# Fitting a minibinder to a lytic transglycosylase domain

How do two helices grip a surface that is oily in some places and charged in others? This site, on a lytic transglycosylase domain-containing protein from *Sulfuricurvum* sp. IAE1, mixes aromatic rings, leucine and methionine with acidic and basic side chains. A binder has to cover the greasy parts without stranding polar groups that give up their water.

The target sequence: MTPLVLQANPFVEAGERYGIDPWLLYSISKVESGGNPMAINKNRNGTTDIGIMQINTVHLPTLAKFGITQQNLWHPETNINVGAWVLAGCVNKHGYTYKALDCYNGDRTGRYSRKVMDMFKKETRRYAQN

The starting minibinder, 83 residues long: MSFARLKRRIGQMLLFAMSFISDDDDDDDDDDDDDDDELKEILEFLEEYVKAQVKLNGYDDDVEEEAMEYLRRVFGMYVRRRR

The two are predicted to dock like this:
Amino acid sequence: MTPLVLQANPFVEAGERYGIDPWLLYSISKVESGGNPMAINKNRNGTTDIGIMQINTVHLPTLAKFGITQQNLWHPETNINVGAWVLAGCVNKHGYTYKALDCYNGDRTGRYSRKVMDMFKKETRRYAQN
Amino acid sequence: MSFARLKRRIGQMLLFAMSFISDDDDDDDDDDDDDDDELKEILEFLEEYVKAQVKLNGYDDDVEEEAMEYLRRVFGMYVRRRR
Repeated sequence: MTPLVLQANPFVEAGERYGIDPWLLYSISKVESGGNPMAINKNRNGTTDIGIMQINTVHLPTLAKFGITQQNLWHPETNINVGAWVLAGCVNKHGYTYKALDCYNGDRTGRYSRKVMDMFKKETRRYAQN
Repeated sequence: MSFARLKRRIGQMLLFAMSFISDDDDDDDDDDDDDDDELKEILEFLEEYVKAQVKLNGYDDDVEEEAMEYLRRVFGMYVRRRR
């Protein structure tokens, strides 16, 4: 039992798969859910955001084509991979920029991307100082 | 992760962080201090990012210093090209 040296990190796996910095994915998870894999939020349009990356149920028809069910989204590894897949689509559309972050959330004001960047700075500083 | 991969990640993150500046509109006056403050803040963040990456990958202080030198060189080149 050597808990701190065993590194099965789903953010690293997903980031490498989709060309997204894993630290950025981690920061999104903190903004979206505080890192809570059991987070759930209902939206005004009747959709639901599920899990650590707050995956919107609008994606379920597409995810079903890949064999991913709504129940699977409660598993953090799957949820993070789906989140990375959603962000990668936004990156393909907008470039690897703040606009891709706003695309992930559906915000066009720049507030979401600034919030994610602030979390990124905060978590990076905490880690670098320790 | 190899040092070459670390350098690529630093370069990507530099461009990503810089994207937050380039979308400021020209609706303010000739206030040059705002741009300098944002560039300084971005560099500080990128320096902390390098420290975090070095620590994550178990690199030593020599690698950190080399990565920091790389960051400052690329950052300086990018700032000059924007002009």

All structures and effects here are computational predictions, not measurements. Each mutant is compared with the parent sequence, meaning the best design so far.

## 1. Phe16Leu

Phe16Leu leaves the binder's predicted hold tighter. In the binder's first helix, leucine touches the same target residues as phenylalanine (Leu24, Tyr96, Thr97, Leu101 and Met117) and adds a backbone-to-backbone hydrogen bond with Tyr96. The smaller side chain may let the helix settle closer while still covering this largely oily patch. The mutant becomes the parent sequence.

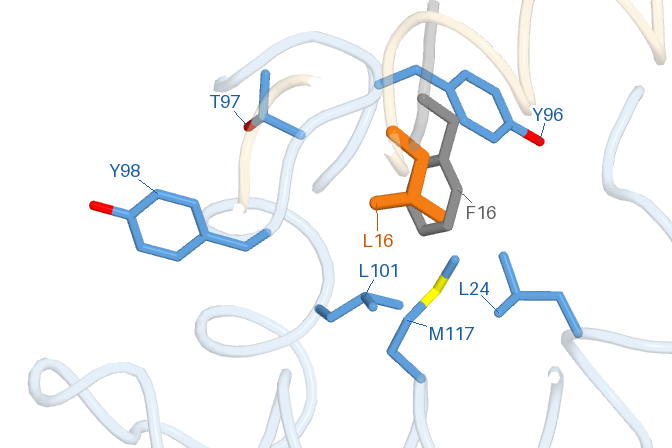
Phe16Leu beside target Leu24, Tyr96, Leu101 and Met117, with the old side chain gray, the new one orange and target residues blue. Throughout, dashed lines are the polar contacts of just the one model drawn; the text goes by what most predictions agree on, which may be fewer bonds.

## 2. Leu56Glu

Think of Leu56Glu as neutral for predicted binding. Leucine, in the second helix, rests against the target's Trp23 and Tyr127. Glutamate stays against Tyr127 and hydrogen-bonds to Trp23 instead, apparently an even trade. The parent keeps leucine.

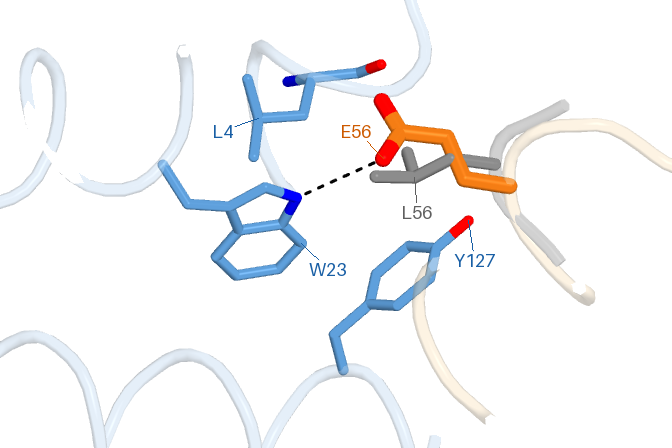
Leu56Glu with target Trp23 and Tyr127.

## 3. Phe20Trp

Under Phe20Trp, computed affinity falls sharply. Both rings lie against the target's Tyr98, Ser113, Arg114 and Met117, but the binder's Phe45 and Tyr49 lose touch with target Met117 and Thr124, respectively. The bulkier indole may shift the binder, at a cost that new contacts from its Asp23 do not repay. Phenylalanine stays.

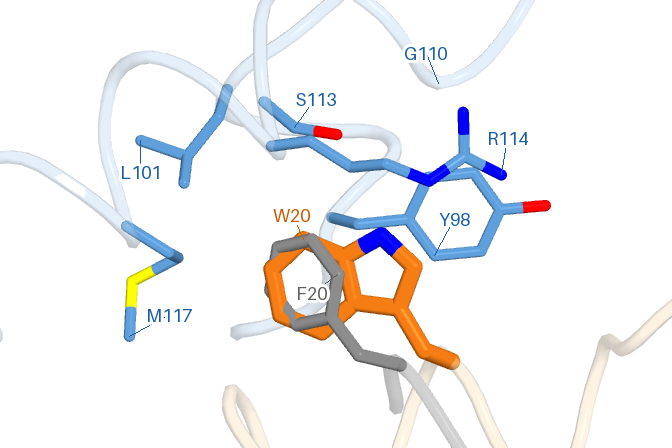
Phe20Trp among target Tyr98, Ser113, Arg114 and Met117.

## 4. Tyr49Asn and Ala52Tyr

With Tyr49Asn and Ala52Tyr, the modeled complex is strongly destabilized. Tyr49 hydrogen-bonds to the target's Asp21 and covers Phe120 and Thr124, all of which the shorter asparagine hardly reaches. Tyr52 trades alanine's contact with target Ala128 for Trp23, Thr124 and Tyr127. Either the lost ring or the added bulk could be responsible, and both substitutions are dropped.

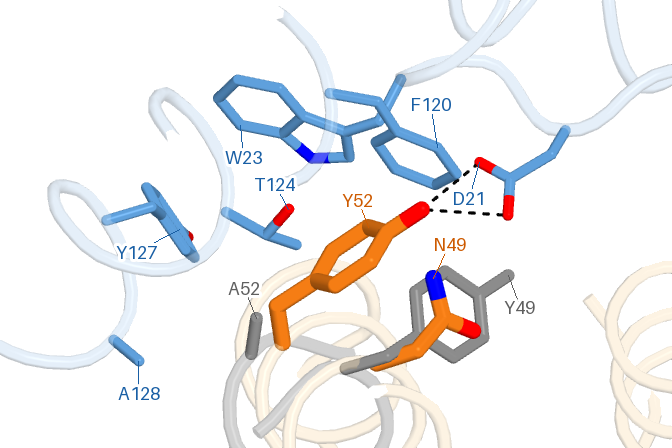
Tyr49Asn and Ala52Tyr facing target Asp21, Trp23, Phe120, Thr124 and Tyr127.

## 5. Gln12Asn

Grafting Gln12Asn onto the parent sequence leaves its predicted grip essentially unchanged. Both amides lean on the target's Tyr96, so glutamine's extra methylene seems to matter little. The parent stands.

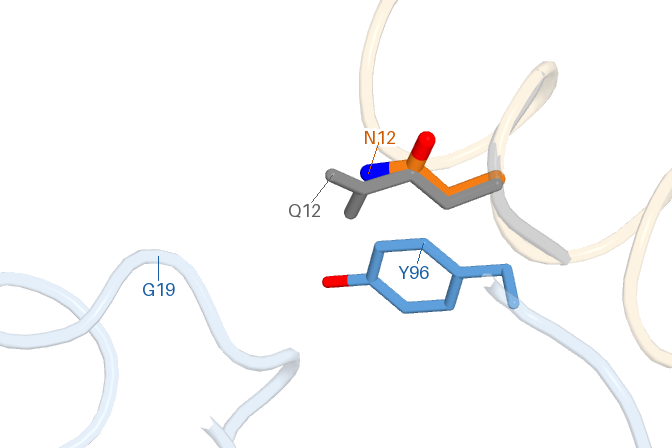
Gln12Asn near target Gly19 and Tyr96.

## 6. Ser19Ala

Ser19Ala leaves the predicted hold far looser. Serine, in the first helix, sits against the target's Thr97 and hydrogen-bonds to the backbone of Tyr98. Alanine lacks the hydroxyl, which suggests that this bond helps anchor the helix, although the mutant cannot be placed reliably enough to check. Serine stays.

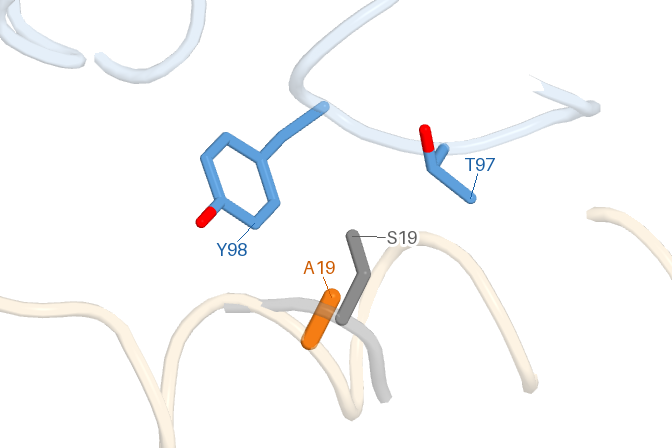
Ser19Ala beside target Thr97 and Tyr98.

## 7. Ser19Leu and Phe20Tyr

Think of Ser19Leu with Phe20Tyr as a major downgrade to predicted binding. No trustworthy binding position emerges. Leucine, like alanine, has no side-chain group to bond with the target's Tyr98 backbone, which could explain the result without any harm from the hydroxyl added at position 20. Neither is kept.

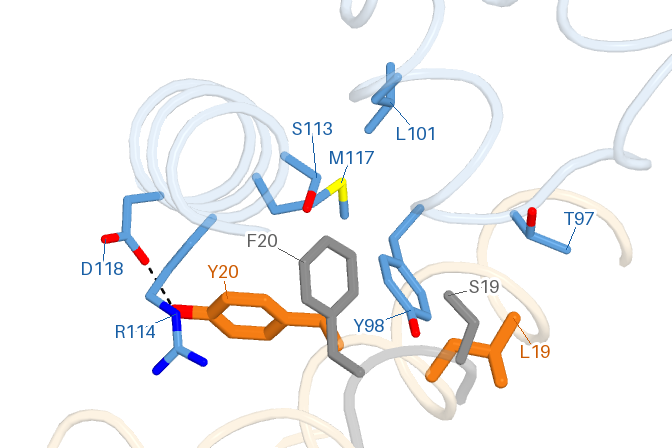
Ser19Leu and Phe20Tyr with target Thr97, Tyr98, Arg114 and Met117.

## 8. Leu15Ile and Leu16Asn

Under Leu15Ile and Leu16Asn, expected affinity drops steeply, and the binder's placement becomes uncertain. Leu15 only grazes the target's Tyr96, whereas Leu16 nestles among Leu24, Leu101 and Met117. A polar amide in those oily surroundings is the likelier culprit, though it is not tested alone. The pair is discarded.

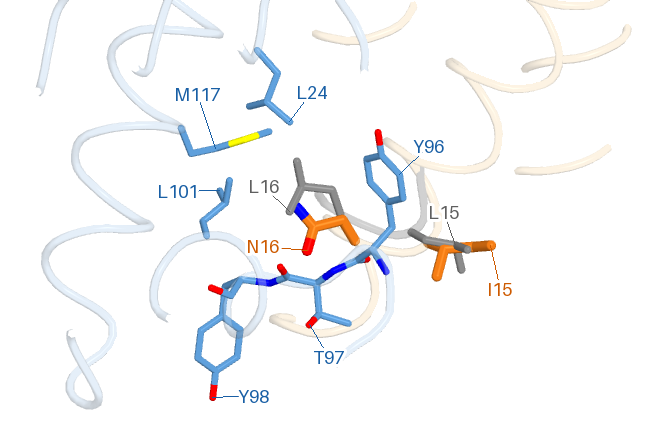
Leu15Ile and Leu16Asn, laid onto the parent's pose, near target Leu24, Tyr96, Leu101 and Met117.

## 9. Leu15Arg and Lys55Arg

When Leu15Arg and Lys55Arg are modeled, the complex is about as stable as before. Position 15 remains at the fringe. Lys55 hydrogen-bonds to the target backbone at Tyr127 and Asn130; arginine does too, and also bonds to Ala128, but no longer lies against Tyr127. These changes may cancel, and the parent is retained.

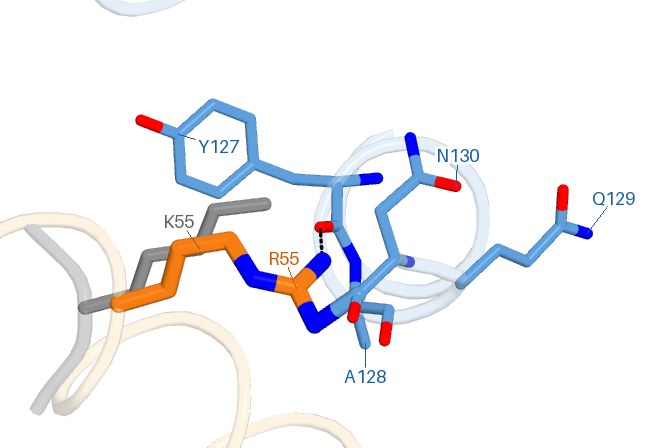
Lys55Arg alongside target Tyr127, Ala128 and Asn130.

## 10. Leu56Pro

Grafting Leu56Pro onto the parent loosens its predicted grip. Proline still meets the target's Tyr127 but loses Trp23 and, unlike glutamate, offers it no hydrogen bond in exchange. Lacking a backbone NH, it may also distort the second helix, where Phe45 and Tyr49 both lose target Thr124. It is not adopted.

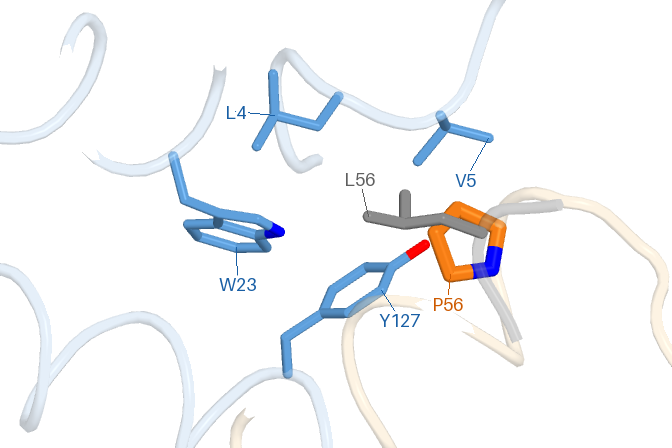
Leu56Pro with target Trp23 and Tyr127.

## 11. Glu48Leu

Glu48Leu leaves the modeled hold much as it was. Glutamate, in the second helix, forms a salt bridge with the target's Arg125. Leucine gives that up but nestles against Arg125 and Ala128, so nonpolar contact seems able to replace the charge pair. The parent keeps glutamate.

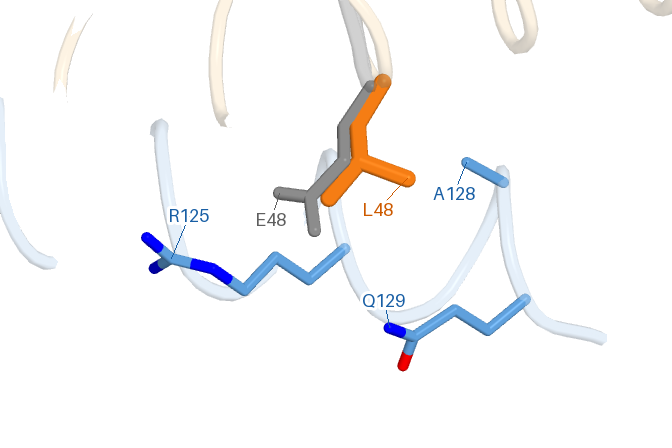
Glu48Leu beside target Arg125 and Ala128.

## 12. Leu15Met and Tyr49Arg

Think of Leu15Met with Tyr49Arg as a downgrade to computed binding. Methionine, like leucine, only brushes the target's Tyr96. Arg49 replaces tyrosine's hydrogen bond to target Asp21 with a salt bridge, keeps Phe120 and Thr124, and reaches Trp23. The contacts do not explain the decline, though a flexible, charged chain may suit this surface less than a ring. Both are dropped.

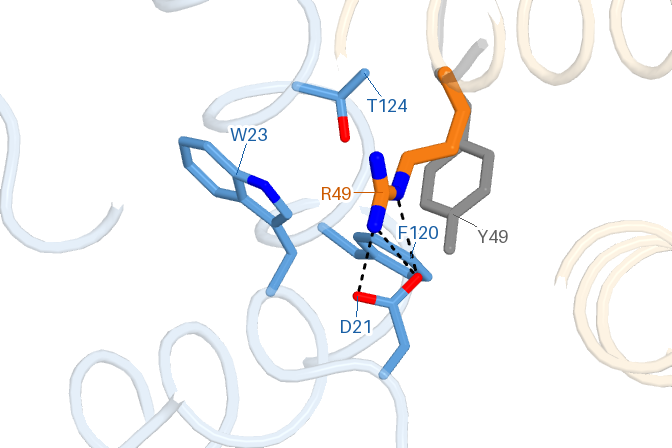
Tyr49Arg facing target Asp21, Trp23, Phe120 and Thr124.

## 13. Glu48Asp and Leu56Met

Under Glu48Asp and Leu56Met, predicted affinity moves upward. Aspartate preserves the salt bridge to the target's Arg125, and methionine keeps leucine's contacts with Trp23 and Tyr127. Nearby, the binder's Ala52 swaps target Ala128 for Trp23 and Thr124, its Gln53 hydrogen-bonds to Asp21, and its Phe45 and Tyr49 release Thr124. The second helix seems to reseat, though neither substitution can be credited alone. This mutant becomes the parent sequence.

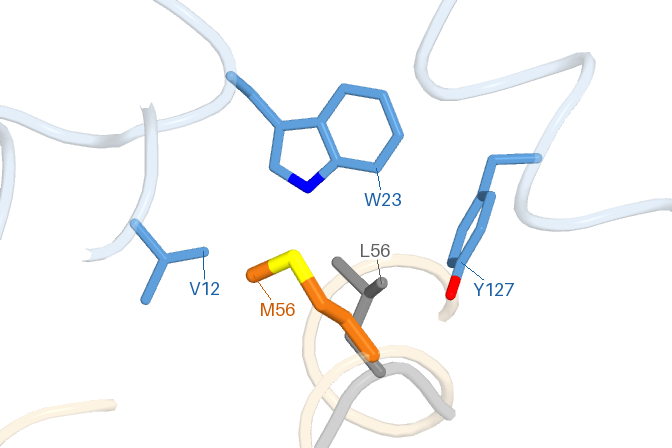
Leu56Met against target Trp23 and Tyr127.

## 14. Gln12Asn and Leu15Lys

When Gln12Asn and Leu15Lys are modeled, the stability of the complex is largely unaffected. Asn12 maintains contact with the target's Tyr96, which Lys15, like leucine, scarcely reaches. The binder's Gln53 loses its bond to target Asp21, suggesting that this bond is dispensable. The parent stands.

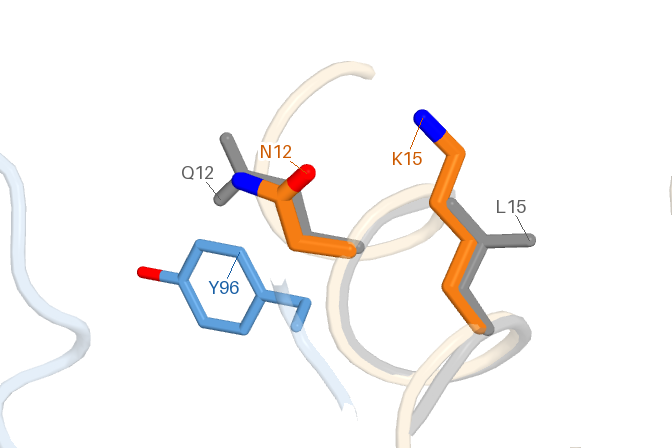
Gln12Asn and Leu15Lys near target Tyr96.

## 15. Ser19Ala and Tyr49Ala

Grafting Ser19Ala and Tyr49Ala onto the parent greatly loosens its predicted grip, leaving no dependable model of the complex. The side chains that hydrogen-bond to the target's Tyr98 backbone and Asp21 are both gone. Ser19Ala alone did comparable damage earlier, so the share due to Tyr49Ala is unknown. Neither is kept.

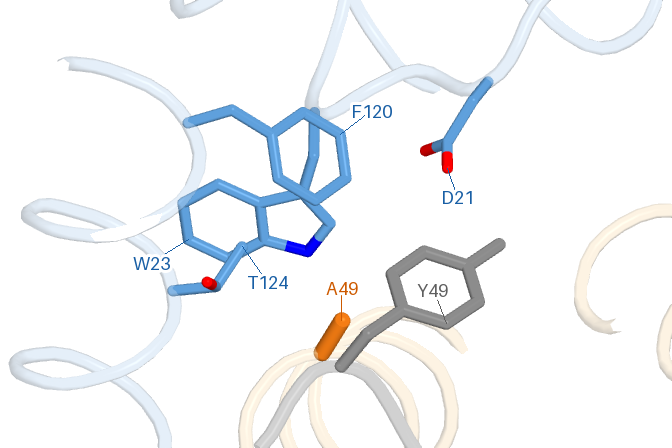
Tyr49Ala opposite target Asp21, Trp23, Phe120 and Thr124.

## 16. Gln12Asn

Gln12Asn, now alone on the updated parent, leaves the predicted hold about the same. Asparagine again takes over glutamine's contact with the target's Tyr96. A salt bridge appears between binder Arg5 and target Glu16, without evident benefit. Glutamine stays.

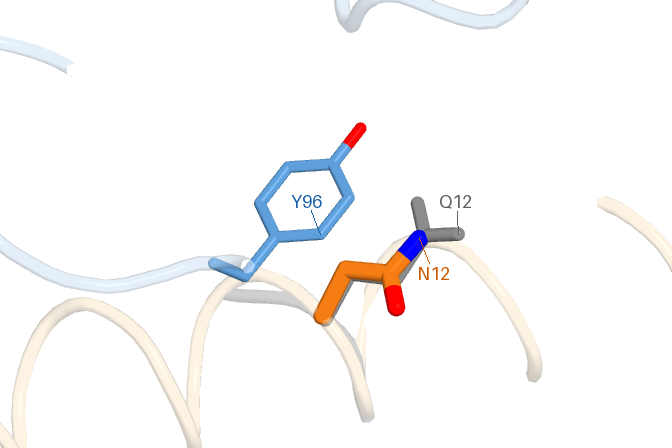
Gln12Asn beside target Tyr96.

## What this target wants

The best design is mutant 13, carrying Phe16Leu, Glu48Asp and Leu56Met. It is predicted to bind far better than the starting design, with a confidently modeled interface.

Its sequence: MSFARLKRRIGQMLLLAMSFISDDDDDDDDDDDDDDDELKEILEFLEDYVKAQVKMNGYDDDVEEEAMEYLRRVFGMYVRRRR

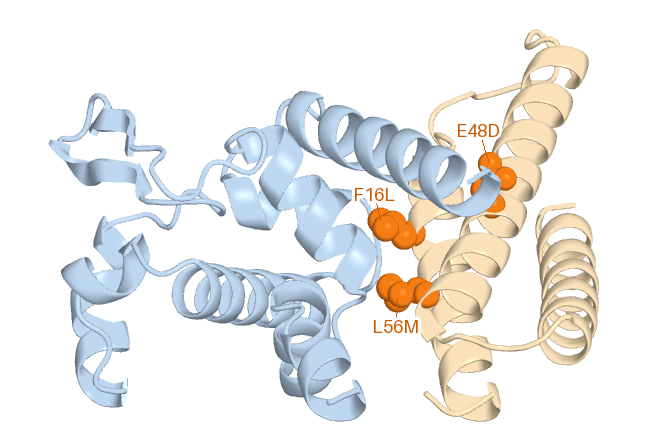
The final complex, with the target pale blue, the binder pale orange and the substituted side chains as orange spheres.

On the binder's first helix, the predictions favor leucine at 16 for the oily patch around target Leu24, Leu101 and Met117, serine at 19 to bond with the Tyr98 backbone, and phenylalanine at 20. Position 12 accepts either amide, and peripheral position 15 appears to tolerate a positive charge.

On the second helix, they favor keeping Tyr49 against target Asp21 and Phe120, with Asp48 and Met56 together facing Arg125 and the Trp23–Tyr127 pair. Phe45, Ala52 and Lys55 round out this face, though none was varied alone.

The predictions argue against losing the hydroxyl at 19, enlarging 20 to tryptophan or putting proline at 56. More tentatively, since these changes came in pairs, they disfavor a polar side chain at 16, removing the ring at 49 and adding bulk at 52.